# Antibody Fv design against a Streblomastix strix condensin subunit

The target is the condensin complex subunit 1 C-terminal domain-containing protein from Streblomastix strix.

Target sequence (residues cited without a prefix): MLECDGINKIFALFQQTEDEYKKNQAAVCIGRLFKSREIENRQMRSEIIAHLKTMINDPDEWNKNQSRFSLKFLAQNAVNRAEIEADGFVIPEQNAD

Starting Fv (heavy chain H:, light chain L:, each numbered sequentially): VH: QVQLKESGPGLVAPSQSLSITCTVSGFSLTKNIVNWVRQPPGKGLEWLGMIYDVGLAVYNSALKSRLSISKDNSKSQVFLKMNSLHTDDTARYYCAREAKLILDYWGQGTTLTVSS VL: DIQMTQSPASLSASVGETVTITCRASGNIDNQLAWYQQKQGKSPQLLVYYANKLADGVPSRFSGSGSGTQYSLKINSLQPEDFGSYYCQHSFKDPLTFGGGTKLEIK

Co-folded model of the target and the binder:
């Protein structure tokens, strides 16, 4: 029960913060909480996946690693995967790439 | 300019199958989601399902066993197929483009009559 | 599944009046609600999205409001071209259900 409220609070922080560090942390947190489960909230799914996709080319090693891992887990679900792979997107295998 | 146009058989007997084609122009099916919606005569709108740009289809759970949505990106066509038709399936059928979680462009619709 | 209860089912009003149509969701839809206008014999057209944002080209006499499970569409200074049917739809999660509709008739 409290975890459902926790996810909504994290998403609100993601949407409202102007601090890039907090925004990145919130996106990774949501991705890890869902793992391979469908993000049923369609706005959350769209915004979180879009943000994780922008992080995979970030020079910060943590941002690259965590976004790649989050996307790989999310992509195990067919609906999440459909959104990730939109427009030909391919999840990198390693940080260097 | 964005356009969608549905075409279908018009009249079908009960227990038969329906196939409706949505032909789109002004946007690419490889970058856009298309939804199907129907409207029985004098009644409201009912969402049937959608197809993602990568080809994954999602359906109204009440109709899922009878529905199939597919597409041909190269022909700019989306297909709605429905089996085991009932007279209750008589409706106007629309395809619509989804952008940013909303249906911003709709086709004119095509009428299907299932006569008993 | 989230059900959308729309009211009233029909409404008669005169040109120049202000009318309000309401939509209630059976669960939180977090402002992921759209309003559509359907004129007699025509396809639906988007009026409002994300509860309160006007689609391009929609007159400012239309406004949407609400949050959580309760939402409204307001039409100020009703014009002859505004009569027809209005539908709400949520886009929060599958299935993307519509409200039952409101038929707006001019007195």
């Amino acid at each position: 029960m409290l975890e459902c409220d926790g996810i909504n609070k994290i998403f609100a922080l993601f949407q409202q913060t102007e601090d890039e560090y907090k925004k990145n942390q919130a996106a990774v947190c949501i991705g890890r909480l869902f793992k391979s489960r469908e993000i049923e909230n369609r706005q959350m799914r769209s915004e979180i996946i879009a943000h994780l996709k922008t992080m995979i080319n970030d020079p910060d090693e943590w941002n690259k690693n965590q976004s790649r891992f989050s996307l790989k887990f999310l992509a195990q679900n067919a609906v999440n995967r459909a959104e990730i792979e939109a427009d030909g997107f391919v999840i990198p295998e390693q940080n260097a790439d | 300019q964005v356009q969608l146009k549905e075409s279908g058989p018009g009249l079908v007997a009960p227990s038969q199958s329906l196939s409706i084609t949505c032909t789109v122009s002004g946007f690419s099916l490889t970058k856009n989601i298309v939804n199907w919606v129907r409207q029985p005569p004098g009644k409201g709108l009912e969402w049937l399902g959608m197809i993602y740009d990568v080809g994954l289809a999602v359906y109204n759970s009440a109709l899922k066993s009878r529905l199939s949505i597919s597409k041909d990106n190269s022909k700019s066509q989306v297909f709605l197929k429905m089996n085991s038709l009932h007279t209750d399936d008589t409706a106007r059928y629309y395809c619509a483009r989804e952008a940013k979680l909303i249906l911003d462009y709709w086709g004119q619709g095509t009428t299907l009559t299932v006569s008993s | 599944d989230i059900q959308m209860t729309q009211s009233p089912a029909s409404l008669s009003a005169s040109v120049g009046e202000t009318v309000t149509i309401t939509c209630r969701a059976s669960g939180n839809i977090d402002n992921q609600l759209a309003w559509y206008q359907q004129k007699q014999g025509k396809s639906p057209q988007l009026l409002v999205y994300y509860a309160n944002k006007l689609a391009d080209g929609v007159p400012s006499r239309f406004s949407g409001s609400g949050s959580g499970t309760q939402y409204s569409l307001k039409i100020n200074s009703l014009q002859p071209e505004d009569f027809g049917s209005y539908y709400c739809q949520h886009s929060f999660k599958d299935p993307l259900t519509f409200g039952g509709g409101t038929k707006l008739e001019i007195k």

All structures and effects on binding here are computed from a model's assessment of the interface, and none is measured.

## 1. L:S91G

L:S91, in CDR-L3, only grazes the target's R42. Swapping it for glycine leaves the design about as likely to bind, by the model. Glycine stays at the fringe of R42, and a salt bridge appears between L:K93 and E40. The serine side chain seems to contribute little, and the starting design remains the baseline.

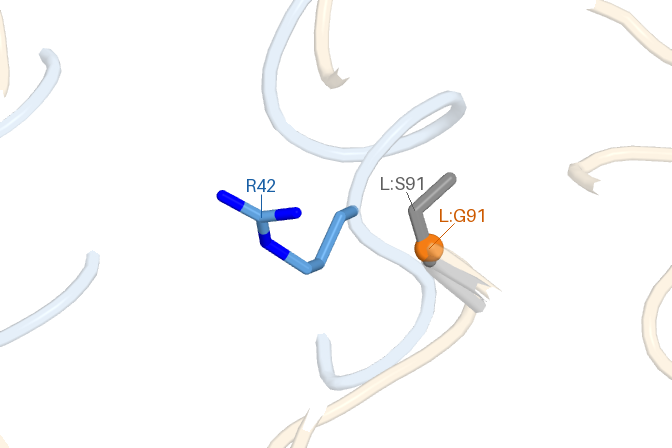
L:S91G beside R42, with the old side chain in gray, the new one in orange and target residues in blue. In every panel, a dashed line is a polar contact in that particular model; the text goes by what most predictions agree on, which may be fewer bonds.

## 2. L:F92Y and L:D94F

L:F92 rests against N41 and makes a main-chain hydrogen bond with R42, while L:D94 sits near the like-charged E38. With both swaps, the model finds the design far more likely to bind, and it becomes the baseline.

L:Y92 keeps the phenylalanine's contacts, and L:F94 now lies against R42. In CDR-H2, H:Y52 gains contact with V79 and a hydrogen bond to E83. Replacing a repelled carboxylate with a ring that suits arginine's flat guanidinium group is a plausible cause, though this variant alone cannot separate the swaps.

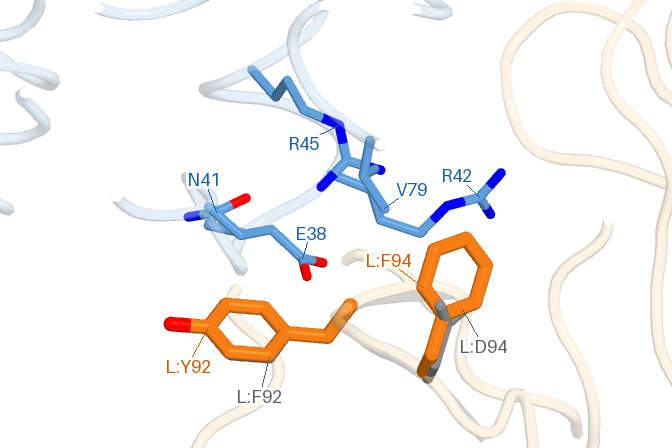
L:F92Y and L:D94F with the target's E38, N41, R42, R45 and V79.

## 3. L:S91L

Leucine replaces the serine at the edge of R42. The predicted likelihood of binding is about the same, so the baseline stays. Despite its size, leucine also just brushes R42. The hydrogen bonds from H:D53 to the D87 backbone and from L:Q32 to the Q43 backbone disappear at no evident cost. Position L:91 appears tolerant of both small and larger residues.

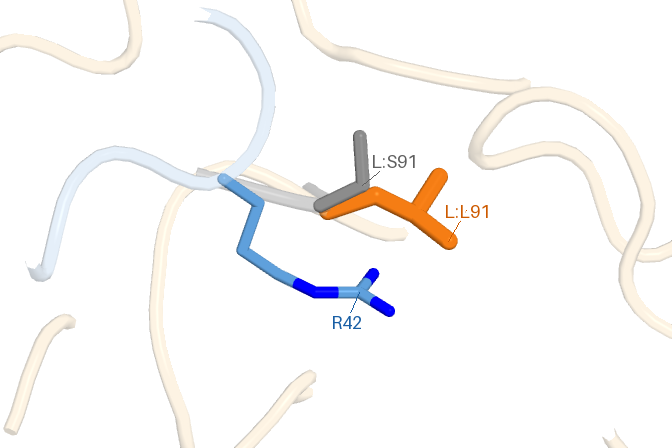
L:S91L next to the target's R42.

## 4. L:Q32S and L:Y92T

L:Q32, in CDR-L1, hydrogen bonds to N41 and the Q43 backbone and leans on Q43. L:Y92 covers N41 and bonds to R42 through its main chain. By the model, this pair of swaps makes binding less likely, and it is dropped.

Serine hardly reaches Q43. Threonine keeps the main-chain bond, which needs no particular side chain, but gives up the contact with N41. Both replacements are probably too short for this patch, with their shares of the loss unknown.

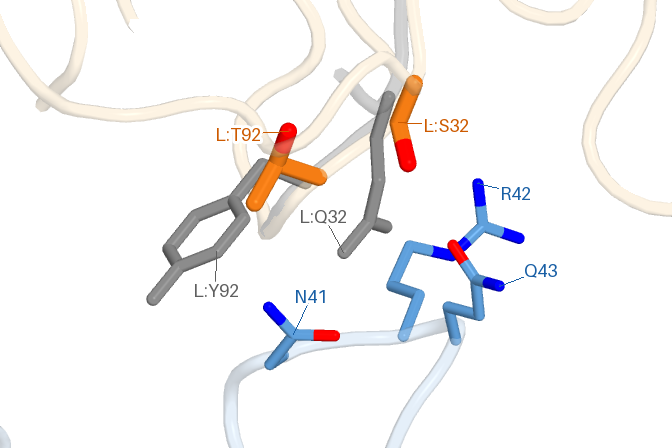
L:Q32S and L:Y92T with the target's N41, R42 and Q43.

## 5. L:L96F

L:L96, in CDR-L3, sits against R42. With phenylalanine here the design is less likely to bind, by the model, and leucine stays. The new ring still meets R42, but L:F94 no longer does. The bulkier residue may crowd its neighbor away from the arginine.

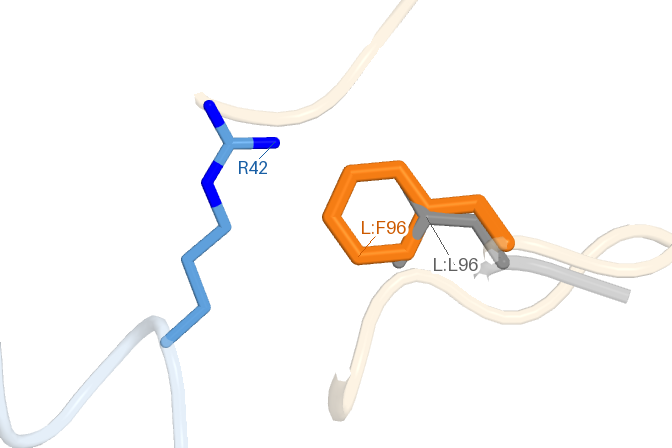
L:L96F against the target's R42.

## 6. H:Y52K

H:Y52 hydrogen bonds to R45 and E83 and lies across V79, A82 and E83. The model rates the lysine variant as less likely to bind, so it is set aside.

Lysine forms a salt bridge with E83, but brings its positive charge near R45 and loses the ring's packing. H:D53 also lets go of A86 and D87, while L:K93 pairs with E40. A neutral hydroxyl can serve oppositely charged neighbors, which probably suits this spot better than a charge does.

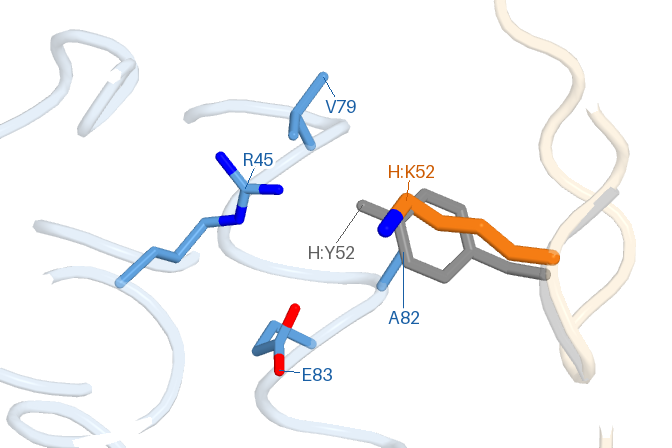
H:Y52K among the target's R45, V79, A82 and E83.

## 7. H:V54L and L:F94E

H:V54, in CDR-H2, nestles against A82 and E85, and L:F94 against R42. Together these swaps leave the design far less likely to bind, by the model, and neither is kept.

The model cannot place the binder with confidence, so there are no new contacts to interpret. Glutamate removes the ring and may restore the repulsion with E38, and leucine may fit poorly, but either explanation is conjecture.

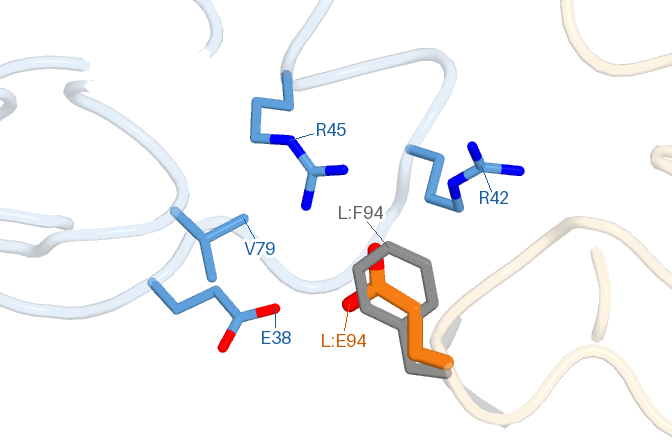
L:F94E with the target's E38, R42, R45 and V79.

## 8. H:L56G

H:L56, in CDR-H2, covers a nonpolar helical patch made of A78, V79 and A82. Glycine in its place makes binding far less likely in the prediction, and the baseline holds. The position no longer has any consistent contact with the target. Lost hydrophobic burial is the likely reason, perhaps along with a looser loop.

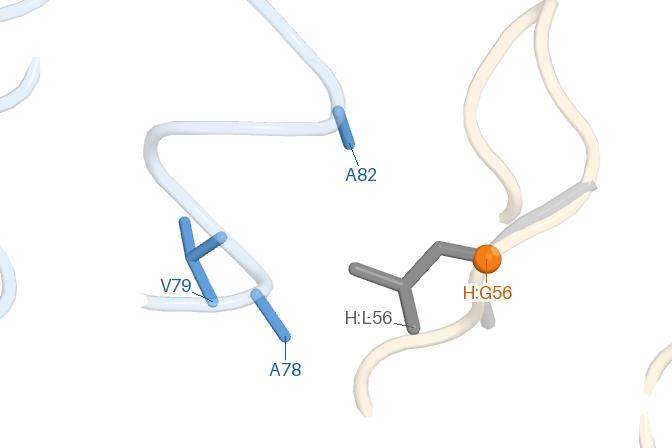
H:L56G facing the target's A78, V79 and A82.

## 9. H:Y52E and L:L96M

These swaps replace the tyrosine linking R45 to the V79–E83 stretch and the leucine that meets R42. The variant is far less likely to bind, by the model, and is not carried forward.

Methionine maintains contact with R42, whereas glutamate only skims A82 and E83 and does not pair with R45. H:D53 loses its bond to D87, and L:K93 gains the salt bridge with E40. The contacts point toward the missing tyrosine, although a cost from methionine cannot be excluded.

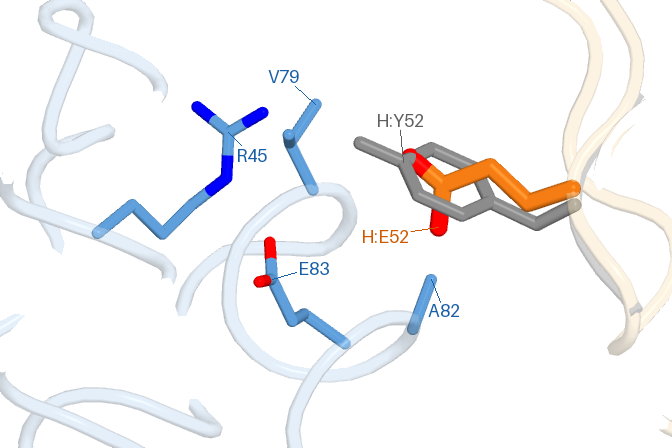
H:Y52E with the target's R45, V79, A82 and E83.

## 10. H:D53R

H:D53, in CDR-H2, touches A86 and hydrogen bonds to the D87 backbone. Reversing its charge leaves the modelled likelihood of binding essentially unchanged, and aspartate stays. Arginine keeps the A86 contact and trades the hydrogen bond for a salt bridge with D87. Ion pairs exposed to water often yield little, which may apply on this target loop.

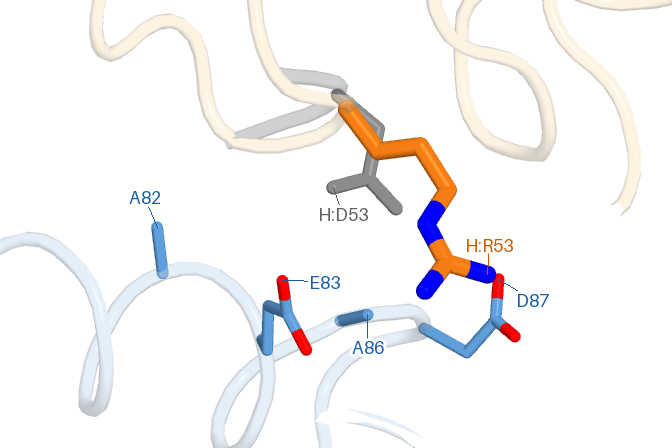
H:D53R near the target's A82, E83, A86 and D87.

## 11. H:E98W

H:E98, in CDR-H3, forms a salt bridge with R42. By the model, tryptophan here makes the design far less likely to bind, and the swap is discarded. No reliable binding arrangement emerges. The swap removes the arginine's charge partner and adds considerable bulk, and either change could disrupt the pocket around R42.

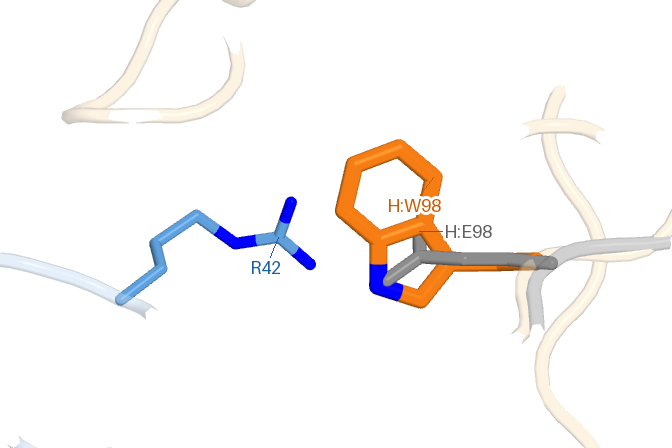
H:E98W near the target's R42, with the variant overlaid on the baseline's pose.

## 12. H:D53M and H:E98H

This variant replaces the aspartate that meets A86 and D87 and the glutamate paired with R42. Binding is predicted to be far less likely, so the baseline stands.

Again the binder's placement is too uncertain to give contacts. Since H:53 tolerates arginine, suspicion falls on H:98, where histidine, like tryptophan, lacks the negative charge. Neither of these swaps is tested alone.

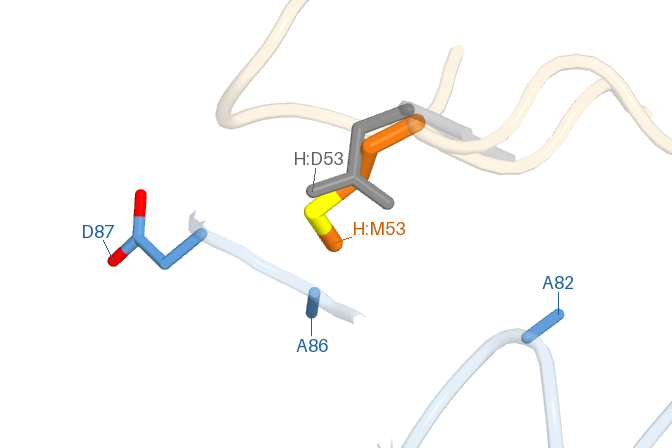
H:D53M near the target's A82, A86 and D87, with the variant overlaid on the baseline's pose.

## 13. H:Y52H

Histidine takes the place of the tyrosine that bonds to R45 and E83 and covers V79 and A82. The result is less likely to bind, by the model, and tyrosine is retained. Histidine contacts only A82, and H:D53 loses its bond to D87. A ring alone seems insufficient without tyrosine's reach and hydroxyl.

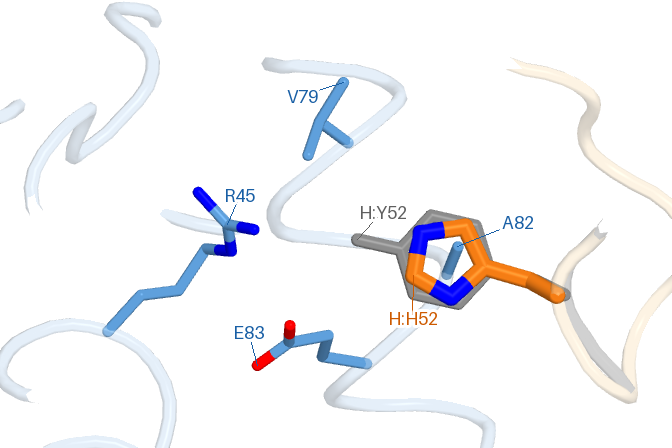
H:Y52H among the target's R45, V79, A82 and E83.

## 14. H:V54Y and L:Q32L

H:V54 contacts A82 and E85, while L:Q32 hydrogen bonds to N41 and Q43. The model judges the doubly swapped design far less likely to bind, and the baseline is kept.

H:Y54 lies on A82, E83 and A86, while H:Y52 loses its packing on V79 and A82 and its bond to E83. L:L32 still touches Q43, but its side chain cannot hydrogen bond. The L:K93–E40 salt bridge appears again. Crowding in CDR-H2 and lost polar contacts in CDR-L1 could both contribute.

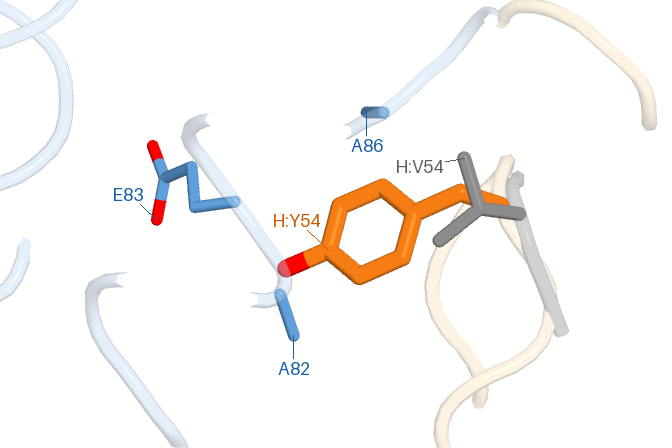
H:V54Y with the target's A82, E83 and A86, showing the old binder overlaid on the new pose.

## 15. H:V54T

Threonine replaces the similarly shaped valine against A82 and E85. This design is more likely to bind, by the model, and becomes the baseline.

Threonine touches the same residues, and H:Y52 loses contact with V79, so the contacts do not explain the gain. A hydroxyl may be more comfortable than a methyl beside the charged E85, but no new hydrogen bond is seen.

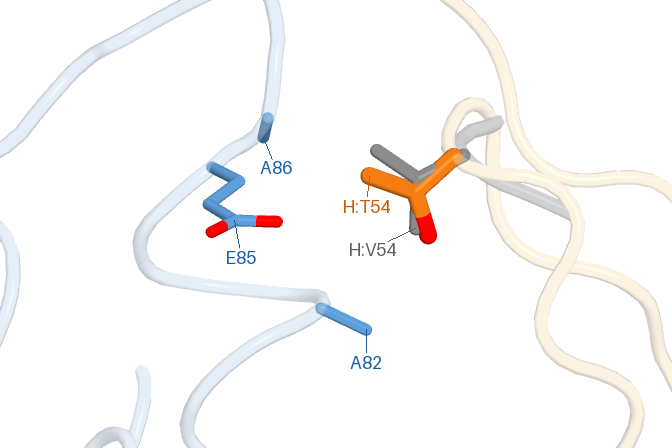
H:V54T beside the target's A82, E85 and A86.

## 16. L:F94D

L:F94, which lies against R42, reverts to the starting aspartate. The design becomes far less likely to bind, by the model, so phenylalanine stays.

Aspartate again sits near E38, the packing on R42 is gone, and H:Y52 loses its bond to E83. Because L:Y92 is still present, this suggests that L:D94F supplied much of the gain in variant 2. It does not separate the value of the ring from that of removing the charge.

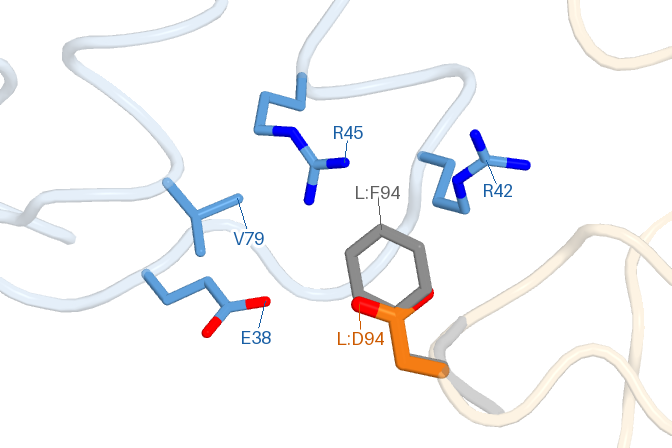
L:F94D with the target's E38, R42, R45 and V79.

## 17. H:D53G

Glycine replaces the aspartate that touches A86 and bonds to the D87 backbone. By the model, binding is about as likely as before, and the baseline is unchanged. Glycine makes no lasting target contact, while H:Y52 regains V79. Together with the arginine variant, this suggests that the contacts of H:53 are dispensable.

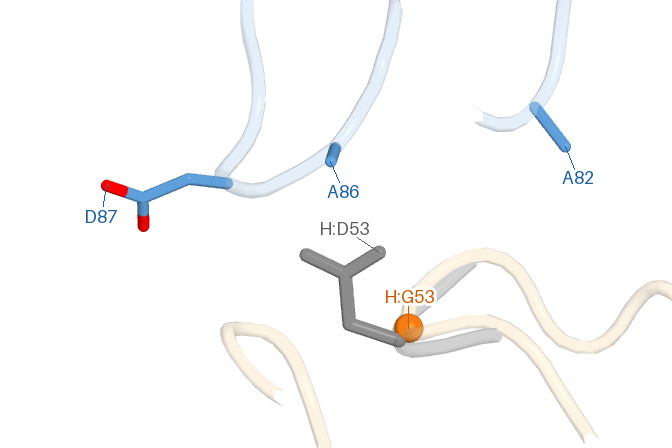
H:D53G near the target's A82, A86 and D87.

## Final design

The best design is variant 15, carrying L:F92Y, L:D94F and H:V54T. The model is confident of its interface and finds it far more likely to bind than the starting Fv.

Final sequence: VH: QVQLKESGPGLVAPSQSLSITCTVSGFSLTKNIVNWVRQPPGKGLEWLGMIYDTGLAVYNSALKSRLSISKDNSKSQVFLKMNSLHTDDTARYYCAREAKLILDYWGQGTTLTVSS VL: DIQMTQSPASLSASVGETVTITCRASGNIDNQLAWYQQKQGKSPQLLVYYANKLADGVPSRFSGSGSGTQYSLKINSLQPEDFGSYYCQHSYKFPLTFGGGTKLEIK

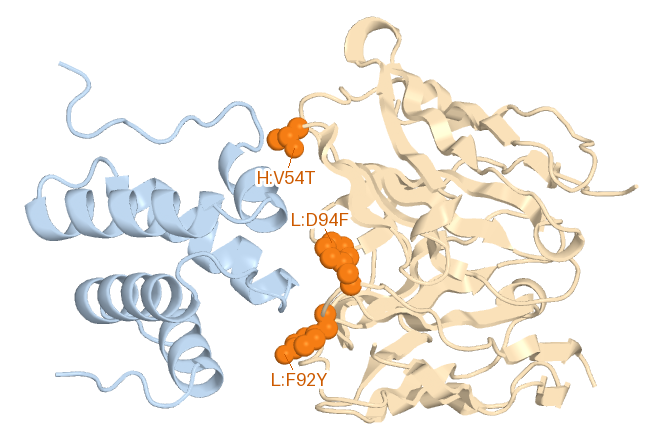
The whole final complex, with the target in pale blue, the binder in pale orange and side chains that differ from the start as orange spheres.

## What the target wants

Around the target's R42, the predictions favor glutamate at H:98 as a charge partner, phenylalanine at L:94, and leucine over phenylalanine at L:96. H:L101 also lines this site but is untested. For N41 and Q43, they favor keeping the hydrogen-bonding L:Q32 and an aromatic residue at L:92, though these positions change only in paired swaps.

Along the helix from A78 to E85, the predictions favor hydrophobic leucine at H:56, compact, polar threonine at H:54, and tyrosine at H:52 to link R45 and E83. L:91 and H:53 appear permissive.

The changes they disfavor are an acid at L:94 near E38, a charged or shorter residue at H:52, glycine at H:56, and loss of the H:98 carboxylate. Larger residues at H:54 are suspect, on evidence from paired swaps only. Added salt bridges to E40, E83 or D87 accompany no predicted gain.